The starting design is a 126-residue nanobody (VHH), modelled against a bacterial antitoxin SocA-like Panacea domain-containing protein.

Target sequence: MKAMDVAARIINRCIDMNNPISNLKLQKILYFINMHYLVNRQKHLIDGELFEAWQYGPVIEEVYNKYAVFVANPIKVRDIRANIEHFPQDDANMLYNFIDKAANVPSWQLVEFSHARGGAWDRVYRDGVGAHEIIPNVFIEEEARSIRERQ

Starting nanobody sequence: QVQLVESGGGLVQAGDSLRLSCAASGRISSDYYMGWFRQALGKEREFVAVISWSGGKAYYTDSVKGRFTISRDNAKNTVYLQMNSLKPEDTAVYYCARTNTNNPMLLLMPRGIKYWGQGTQVTVSS

Here is the predicted structure of the unmutated complex.
Amino acid sequence: MKAMDVAARIINRCIDMNNPISNLKLQKILYFINMHYLVNRQKHLIDGELFEAWQYGPVIEEVYNKYAVFVANPIKVRDIRANIEHFPQDDANMLYNFIDKAANVPSWQLVEFSHARGGAWDRVYRDGVGAHEIIPNVFIEEEARSIRERQ
Amino acid sequence: QVQLVESGGGLVQAGDSLRLSCAASGRISSDYYMGWFRQALGKEREFVAVISWSGGKAYYTDSVKGRFTISRDNAKNTVYLQMNSLKPEDTAVYYCARTNTNNPMLLLMPRGIKYWGQGTQVTVSS
Repeated sequence: MKAMDVAARIINRCIDMNNPISNLKLQKILYFINMHYLVNRQKHLIDGELFEAWQYGPVIEEVYNKYAVFVANPIKVRDIRANIEHFPQDDANMLYNFIDKAANVPSWQLVEFSHARGGAWDRVYRDGVGAHEIIPNVFIEEEARSIRERQ
Repeated sequence: QVQLVESGGGLVQAGDSLRLSCAASGRISSDYYMGWFRQALGKEREFVAVISWSGGKAYYTDSVKGRFTISRDNAKNTVYLQMNSLKPEDTAVYYCARTNTNNPMLLLMPRGIKYWGQGTQVTVSS
């Protein structure tokens, strides 16, 4: 799926659950839902777009820029892309359950989770040396594999 | 091998308090998270509260923040969850869990967590 279509699904789901989210939390959930799909399906949910290593965790710049107008405020405006592009039918319950769970975690904790030492973000960001650089998908895939192997 | 044994569950009324404990046995490293997940009927297991062993950093899910407090006793290899102002929504089986790493991403993806307790039922009646 395109990153903007996944983002629309996240935003609309959070509004439906009376828990609208900020742009910062949206970026964290985008990263974690893609990781969750890698863990459970061994493929990327987000196809063709790459995450960048920003100070407050992984970001897809196109999605960030679309919702920058909300600043730190919750996004309370539904995105019509969610009426057109849907999650894969067999995966929809798993993906919505994950969105609800991740949205119930404070934004600052999600940021800390994305900063995991030795994780995909940390390997690129390197205390700011790699700021705004691309996070290679192979780093994300390696982290997902580690989770699947249970630790 | 690590073995986890929970205790302290039960039936209480809304507004009451409970204290859960989880004793870990076996070989313990200094680089892990330990704490509590819960599973309500018909729902997936969710993160509640965890604490890092070496750094003392605690994480809470939003719905319990301010009401629940996680603490640890390193000498006893035990973590405690003090649950105050209990609500019917807190009704679940509470599982103790322990990671083998400092990677907090496992808190969102508990499938990757190796060590689990047997679970203890907490029921909060209105």

Every structure and outcome here is a computational prediction of binding, and none comes from an assay. Residues are numbered sequentially along each chain, not by an antibody scheme.

The nanobody lays its CDR3 across a largely helical, hydrophobic surface. Its M105, L108 and M109 together cover target F32, M35, H36, F98, L110, F113 and I147, while its P104 and L107 also lean on F113. From CDR2, K57 forms a salt bridge with target E112, and Y59 hydrogen-bonds to the same glutamate. The framework takes part too, with F47 against target V105 and residues 60 to 62 hydrogen-bonding to target N104 and Q109.

Each variant is made from the incumbent, the best design so far, and compared with it. All substitutions are in the binder.

## Variant 1: position 111

With R111→D in CDR3, the modelled interface deteriorates. The arginine hydrogen-bonds to target N40, whereas the aspartate finds no steady partner. Nearby, binder M109 lets go of target F32 and I147 and picks up V39. A short, acidic side chain probably cannot replace the long hydrogen-bond donor, and the change seems to unsettle the loop. The starting design remains the incumbent.

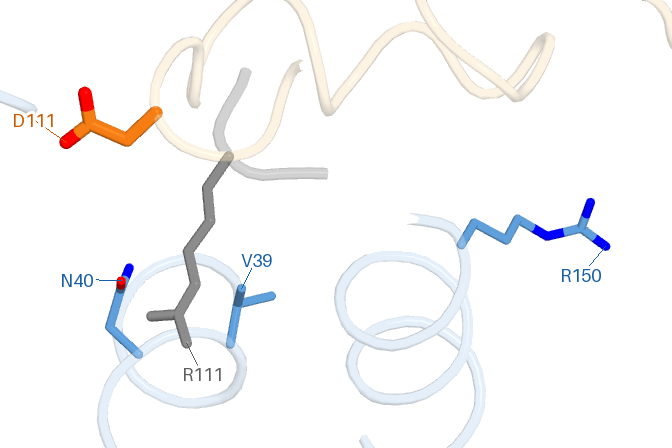
R111→D beside target V39, N40 and R150, with the old side chain in gray, the new one in orange and target residues in blue. Here and below, any dashes link polar atoms that lie close in one sampled model; the text counts only contacts that most of the models share.

## Variant 2: positions 30 and 106

S30→D in CDR1 and L106→V in CDR3 together come out ahead in the prediction. Position 30 has no steady target contact as either residue, and the smaller valine rests on target I147 just as the leucine does. Binder M109 loses its contact with target F32. These contacts do not explain the gain, and neither substitution can be credited alone. Both are carried forward in the new incumbent.

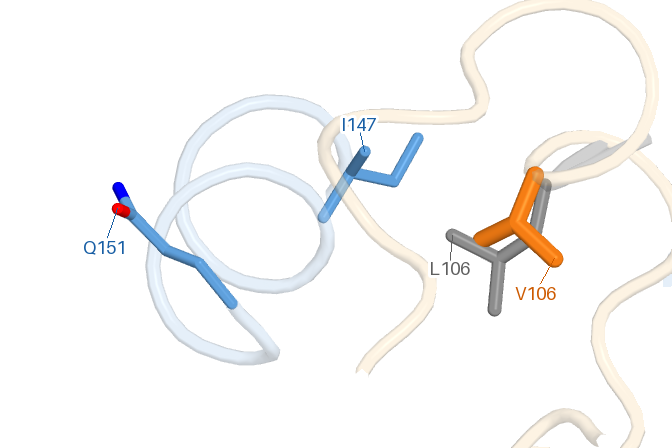
L106→V with target I147 and Q151.

## Variant 3: positions 105 and 111

When M105→I and R111→N are combined in CDR3, the modelled interaction gets weaker. Isoleucine keeps the methionine's packing on target F32, M35 and I147 but no longer reaches E143. Asparagine gives up the hydrogen bond to target N40 and only grazes Q151. The framework also loses contacts, including that of F47 with target V105. Shortening either side chain could be responsible, and the pair is discarded.

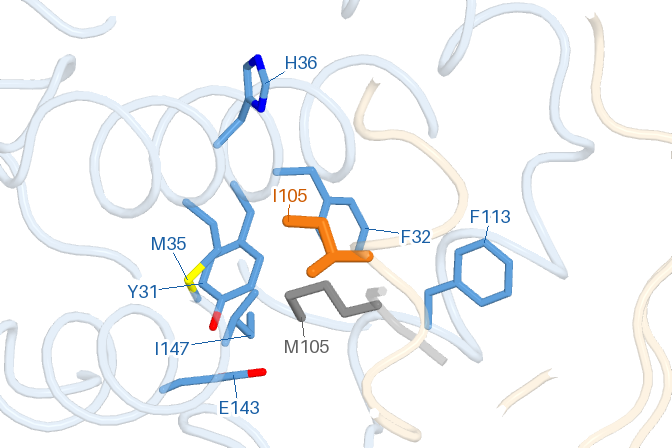
M105→I among target residues including F32, M35, E143 and I147.

## Variant 4: position 108

L108→I, in CDR3, puts the design far behind in the prediction. Leucine sits among target F32, F98, L110 and F113, while isoleucine keeps only F32 and F98. Binder M109 also comes away from target I147. The two isomers are similarly hydrophobic, so shape is the likely cause: isoleucine branches next to the backbone, and leucine carries its branch farther out, where it can fill this pocket. The leucine stays.

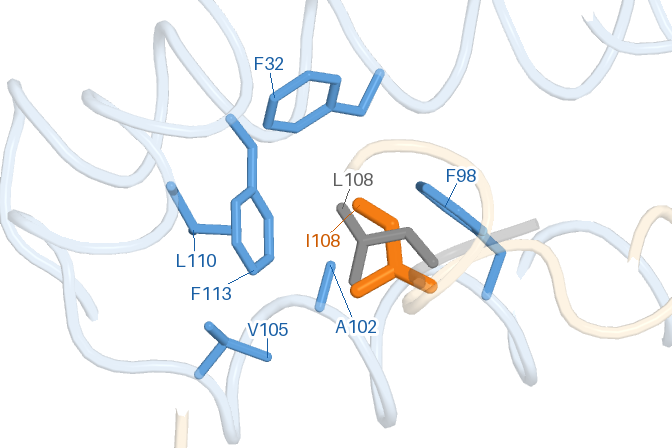
L108→I in the pocket formed by target F32, F98, A102, V105, L110 and F113.

## Variant 5: position 112

The CDR3 substitution G112→Q improves the modelled interface. Glycine, having no side chain, only brushes target I147 and R150. Glutamine lies against target V39 and I147, and further packing appears along the loop: binder N103 on target I147, binder M105 on target Y31, and binder L108 on target A102.

Some polar framework contacts with target N104 and K25 are lost. The added packing apparently outweighs them, perhaps because glutamine's methylene groups cover hydrophobic surface while its amide can stay near water. Q112 joins the incumbent.

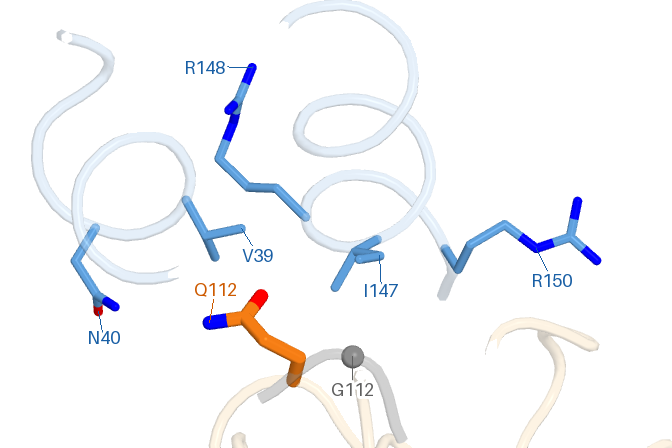
G112→Q near target V39, N40, I147, R148 and R150.

## Variant 6: positions 57 and 59

With K57→F and Y59→D, both in CDR2, the modelled interaction gets much weaker. Phenylalanine trades the salt bridge with target E112 for packing on F113. Aspartate hydrogen-bonds to target Q109 but loses the tyrosine's contacts with E112 and F113. Framework E44 also parts from target N97 and K101.

The pair strips E112 of its partners and brings a negative charge into its neighborhood, a plausible reason for so large a drop. The share of each substitution is unknown, and neither is kept.

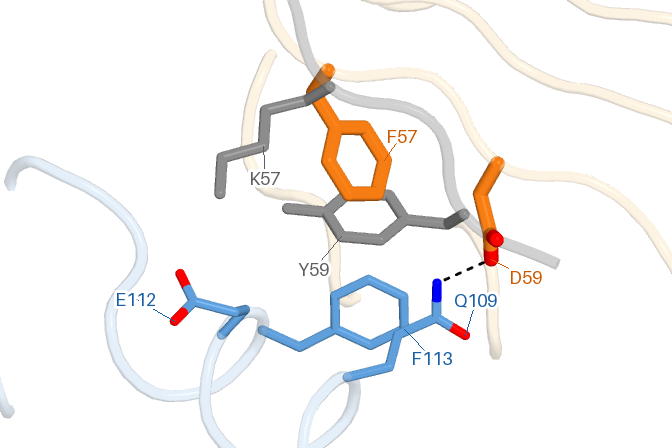
K57→F and Y59→D facing target Q109, E112 and F113.

## Variant 7: positions 100 and 103

Introducing N100→Y and N103→Y into CDR3 makes the modelled interface deteriorate. Y100 still lies against target R150, but the backbone hydrogen bond to it is gone. Y103 touches target S146 and I147, giving up the asparagine's hydrogen bond to E143 and its contact with A116. Binder L108 also slips off target F32 and F113. The bulky rings may push the loop out of its seat, though their effects cannot be separated. The incumbent is unchanged.

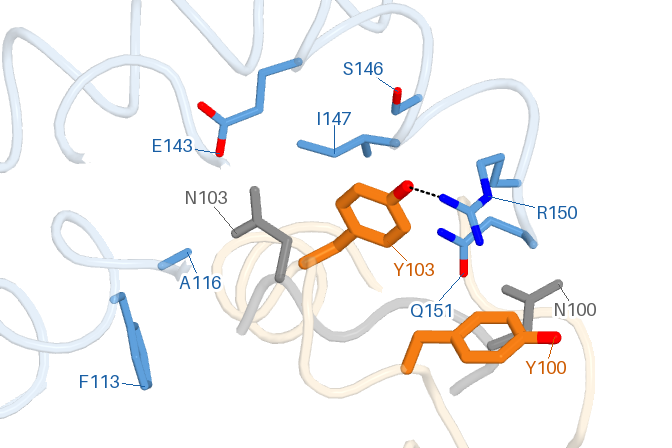
N100→Y and N103→Y with target residues including A116, E143, S146, I147 and R150.

## Variant 8: position 112

Q112→A in CDR3 comes out behind in the prediction. Where glutamine packs against target V39 and I147, alanine makes only glancing contact with I147 and Q151, and binder L108 loses target A102. A methyl group seems too short for this site, which suggests that glutamine's advantage over glycine comes from its reach. Q112 is retained.

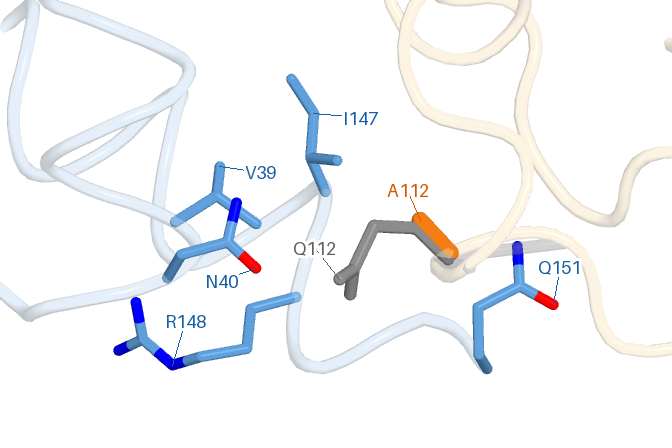
Q112→A next to target V39, N40, I147, R148 and Q151.

## Variant 9: position 102

After N102→S in CDR3, the modelled interaction is about as strong as before. The asparagine scarcely meets target R117, and the serine has no steady contact. Exchanging small polar residues at the rim evidently matters little, and the incumbent keeps N102.

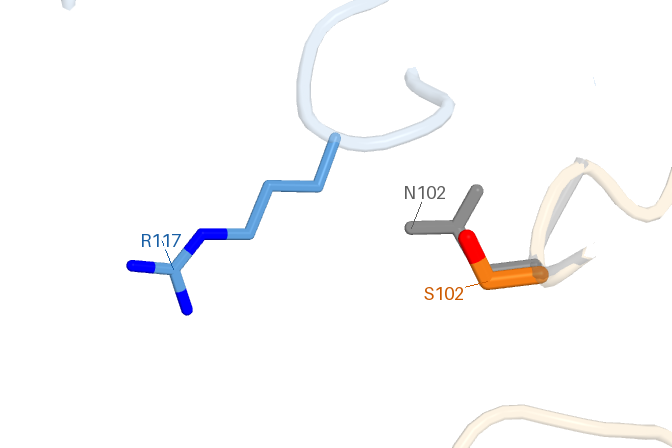
N102→S and target R117.

## Variant 10: position 108

The prediction places L108→A, in CDR3, far behind the incumbent. The leucine here contacts target F32, F98, A102 and F113. With alanine, the nanobody has no reliably predicted placement on the target, so no new contacts can be described. Taken with the isoleucine result, this suggests that L108 is an anchor whose size and shape both matter. The variant is dropped.

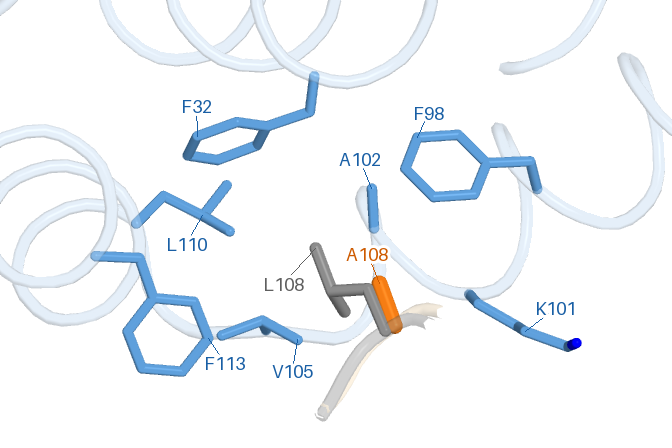
L108→A, with the variant laid onto the incumbent's pose, among target residues including F32, F98, A102 and F113.

## Variant 11: position 52

With S52→K in CDR2, the modelled interaction gets stronger. Neither serine nor lysine has a steady target contact, so the contacts offer no explanation. An indirect effect on loop shape or overall charge is conceivable but untested. K52 is carried forward.

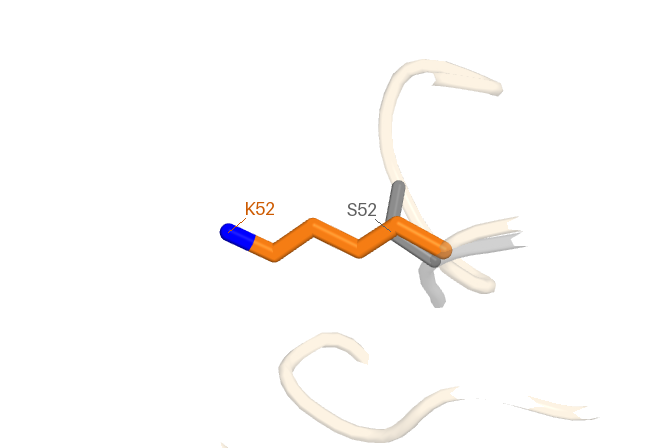
S52→K, with no target residue close enough to be drawn.

## Variant 12: position 57

K57→R in CDR2 comes out level with the incumbent in the prediction. Arginine forms a salt bridge with target E112, as lysine does. Either long, positive side chain appears to serve, and the lysine is left in place.

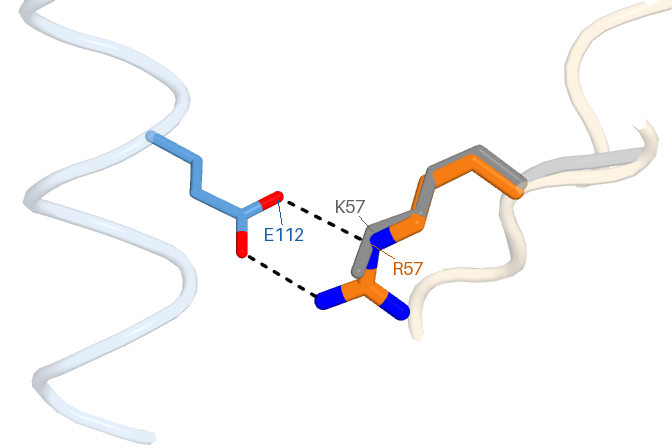
K57→R opposite target E112.

## Variant 13: position 107

On making L107→W in CDR3, the modelled interface deteriorates sharply. Leucine rests on target F113, but tryptophan holds no steady contact with the target. A new contact between binder K65 and target W108 does not make up for it. The indole is probably too large to settle beside F113, so extra hydrophobic area brings no extra packing. L107 stays.

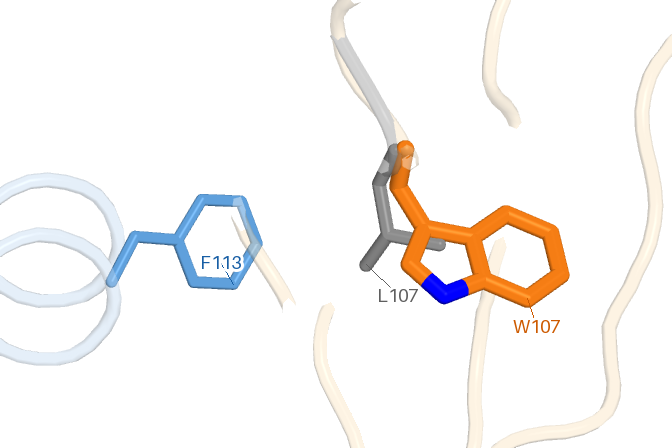
L107→W and target F113.

## Variant 14: position 105

M105→I, now alone in CDR3, leaves the modelled interface about as good as it was. Isoleucine retains target F32, M35 and I147 and loses Y31. Elsewhere, binder D31 gains a salt bridge with target R117, and binder L108 loses target F113.

This site seems to accept either hydrophobic side chain. That points to R111→N as the likelier cause of the decline in variant 3, although the incumbent has changed since then. The methionine is kept.

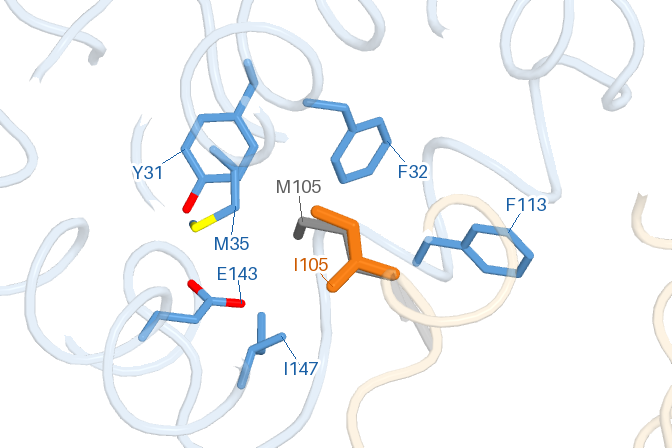
M105→I with target Y31, F32, M35, F113, E143 and I147.

## Variant 15: position 112

Q112→A in CDR3, tried on the incumbent that carries K52, makes the modelled interaction weaker. Alanine touches target Q151 but gives up glutamine's packing on V39 and I147. The agreement with variant 8 supports the idea that this patch needs a longer side chain, and glutamine remains.

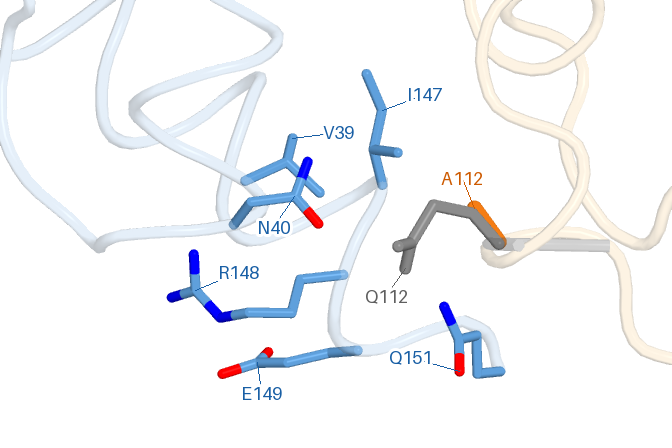
Q112→A near target residues including V39, I147 and Q151.

## Variant 16: position 107

For L107→F in CDR3, the prediction is essentially a tie. Phenylalanine packs against target F113 as leucine does. Binder K114 gains a contact with target Q151, while binder L108 loses its own with F113. The site seems to have room for a phenyl ring, though not for tryptophan's fused rings. With nothing gained, the incumbent keeps its leucine.

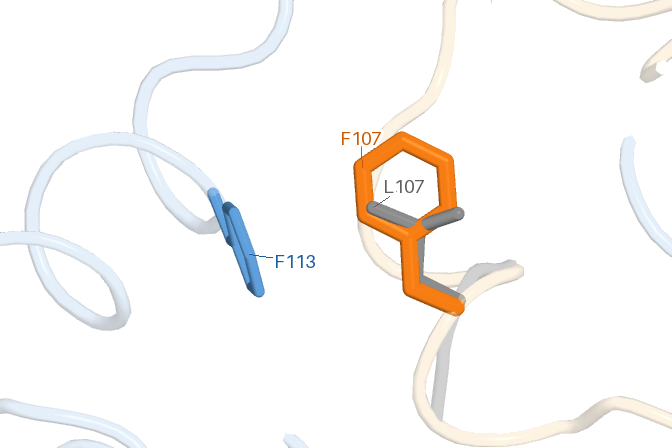
L107→F alongside target F113.

## Variant 17: position 59

The CDR2 substitution Y59→H falls behind in the prediction. Histidine still packs on target Q109 and F113 and adds a hydrogen bond to Q109, but it loses both the packing and the hydrogen bond with E112. Binder L108 also loses target F113. Tyrosine's longer reach to E112 is probably what counts, which fits variant 6, where a bond from position 59 to Q109 also accompanies a decline. Y59 is retained.

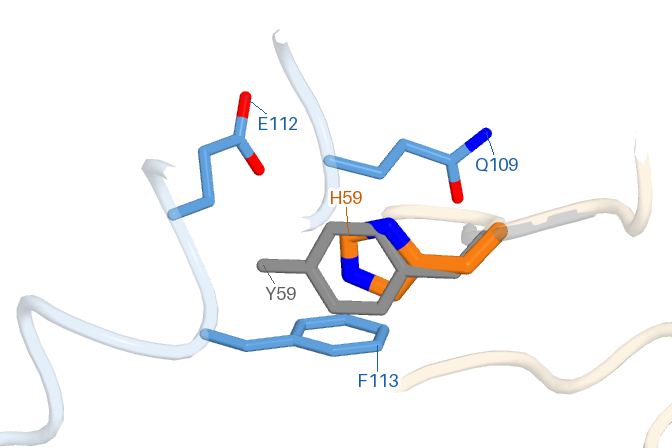
Y59→H with target Q109, E112 and F113.

## Variant 18: positions 99 and 112

With T99→E and Q112→A together in CDR3, the modelled interface deteriorates. Threonine has no steady contact, and glutamate forms a new salt bridge with target R150. Alanine again gives up the packing on target V39 and I147, and binder N103 and L108 lose target I147 and A102, respectively. Since Q112→A is unfavorable alone, it may account for the result. The salt bridge does not rescue it, and the effect of T99→E by itself is unknown. Neither is carried forward.

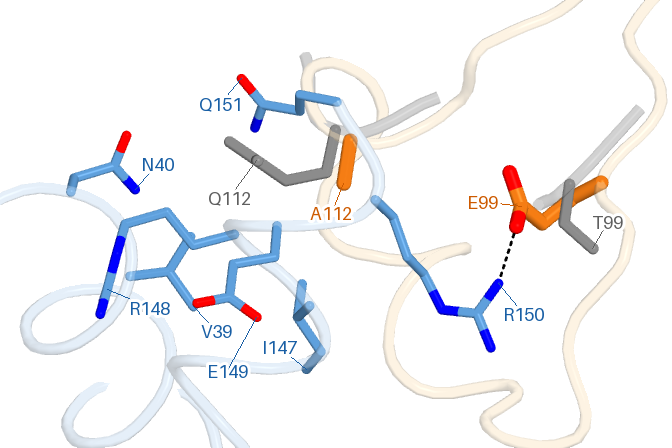
T99→E and Q112→A with target residues including V39, I147, R150 and Q151.

## The resulting design

The best design overall is variant 11, which carries S30→D, S52→K, L106→V and G112→Q. It comes out far ahead of the start in the prediction, and its interface is modelled with confidence. Among these substitutions, only G112→Q has a benefit that the contacts readily explain.

Final nanobody sequence: QVQLVESGGGLVQAGDSLRLSCAASGRISDDYYMGWFRQALGKEREFVAVIKWSGGKAYYTDSVKGRFTISRDNAKNTVYLQMNSLKPEDTAVYYCARTNTNNPMVLLMPRQIKYWGQGTQVTVSS

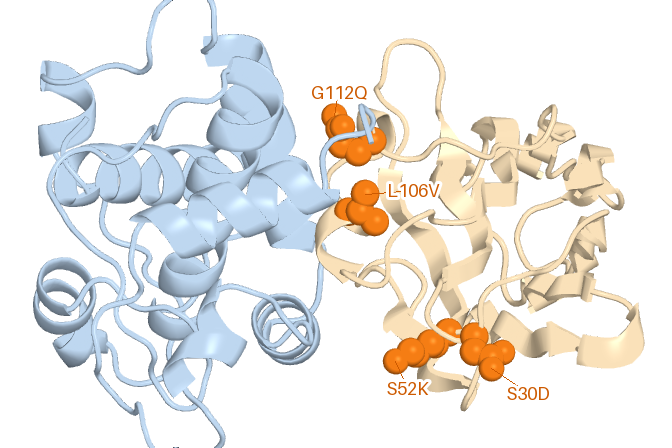
The whole final complex, with the target in pale blue, the binder in pale orange and the side chains that differ from the start as orange spheres.

## What the target wants

The predictions favor a hydrophobic CDR3 that fits the target's helices closely. Leucine at binder position 108 is the clearest requirement, seated among target F32, F98, A102 and F113. Position 105 takes methionine or isoleucine against target F32, M35 and I147, and position 107 takes leucine or phenylalanine against target F113. At 112, glutamine is preferred to glycine or alanine, apparently because it reaches target V39 and I147. Binder M109 packs on target M35, H36, V39 and F98, but is never varied.

Around this core, the predictions favor keeping partners for the target's acidic residues: lysine or arginine at 57 and tyrosine at 59 for E112 and, less certainly, asparagine at 103 for E143. Framework E44, F47 and residues 60 to 62 extend the interface over target N97, K101, N104 to P106 and Q109, though no substitution tests them. Arginine is the safer choice at 111, even though its bond to target N40 is not among the final contacts.

The predictions most strongly disfavor isoleucine or alanine at 108, tryptophan at 107, and replacing the partners of E112 together. Histidine at 59, aspartate at 111, alanine at 112 and paired tyrosines at 100 and 103 are also best avoided.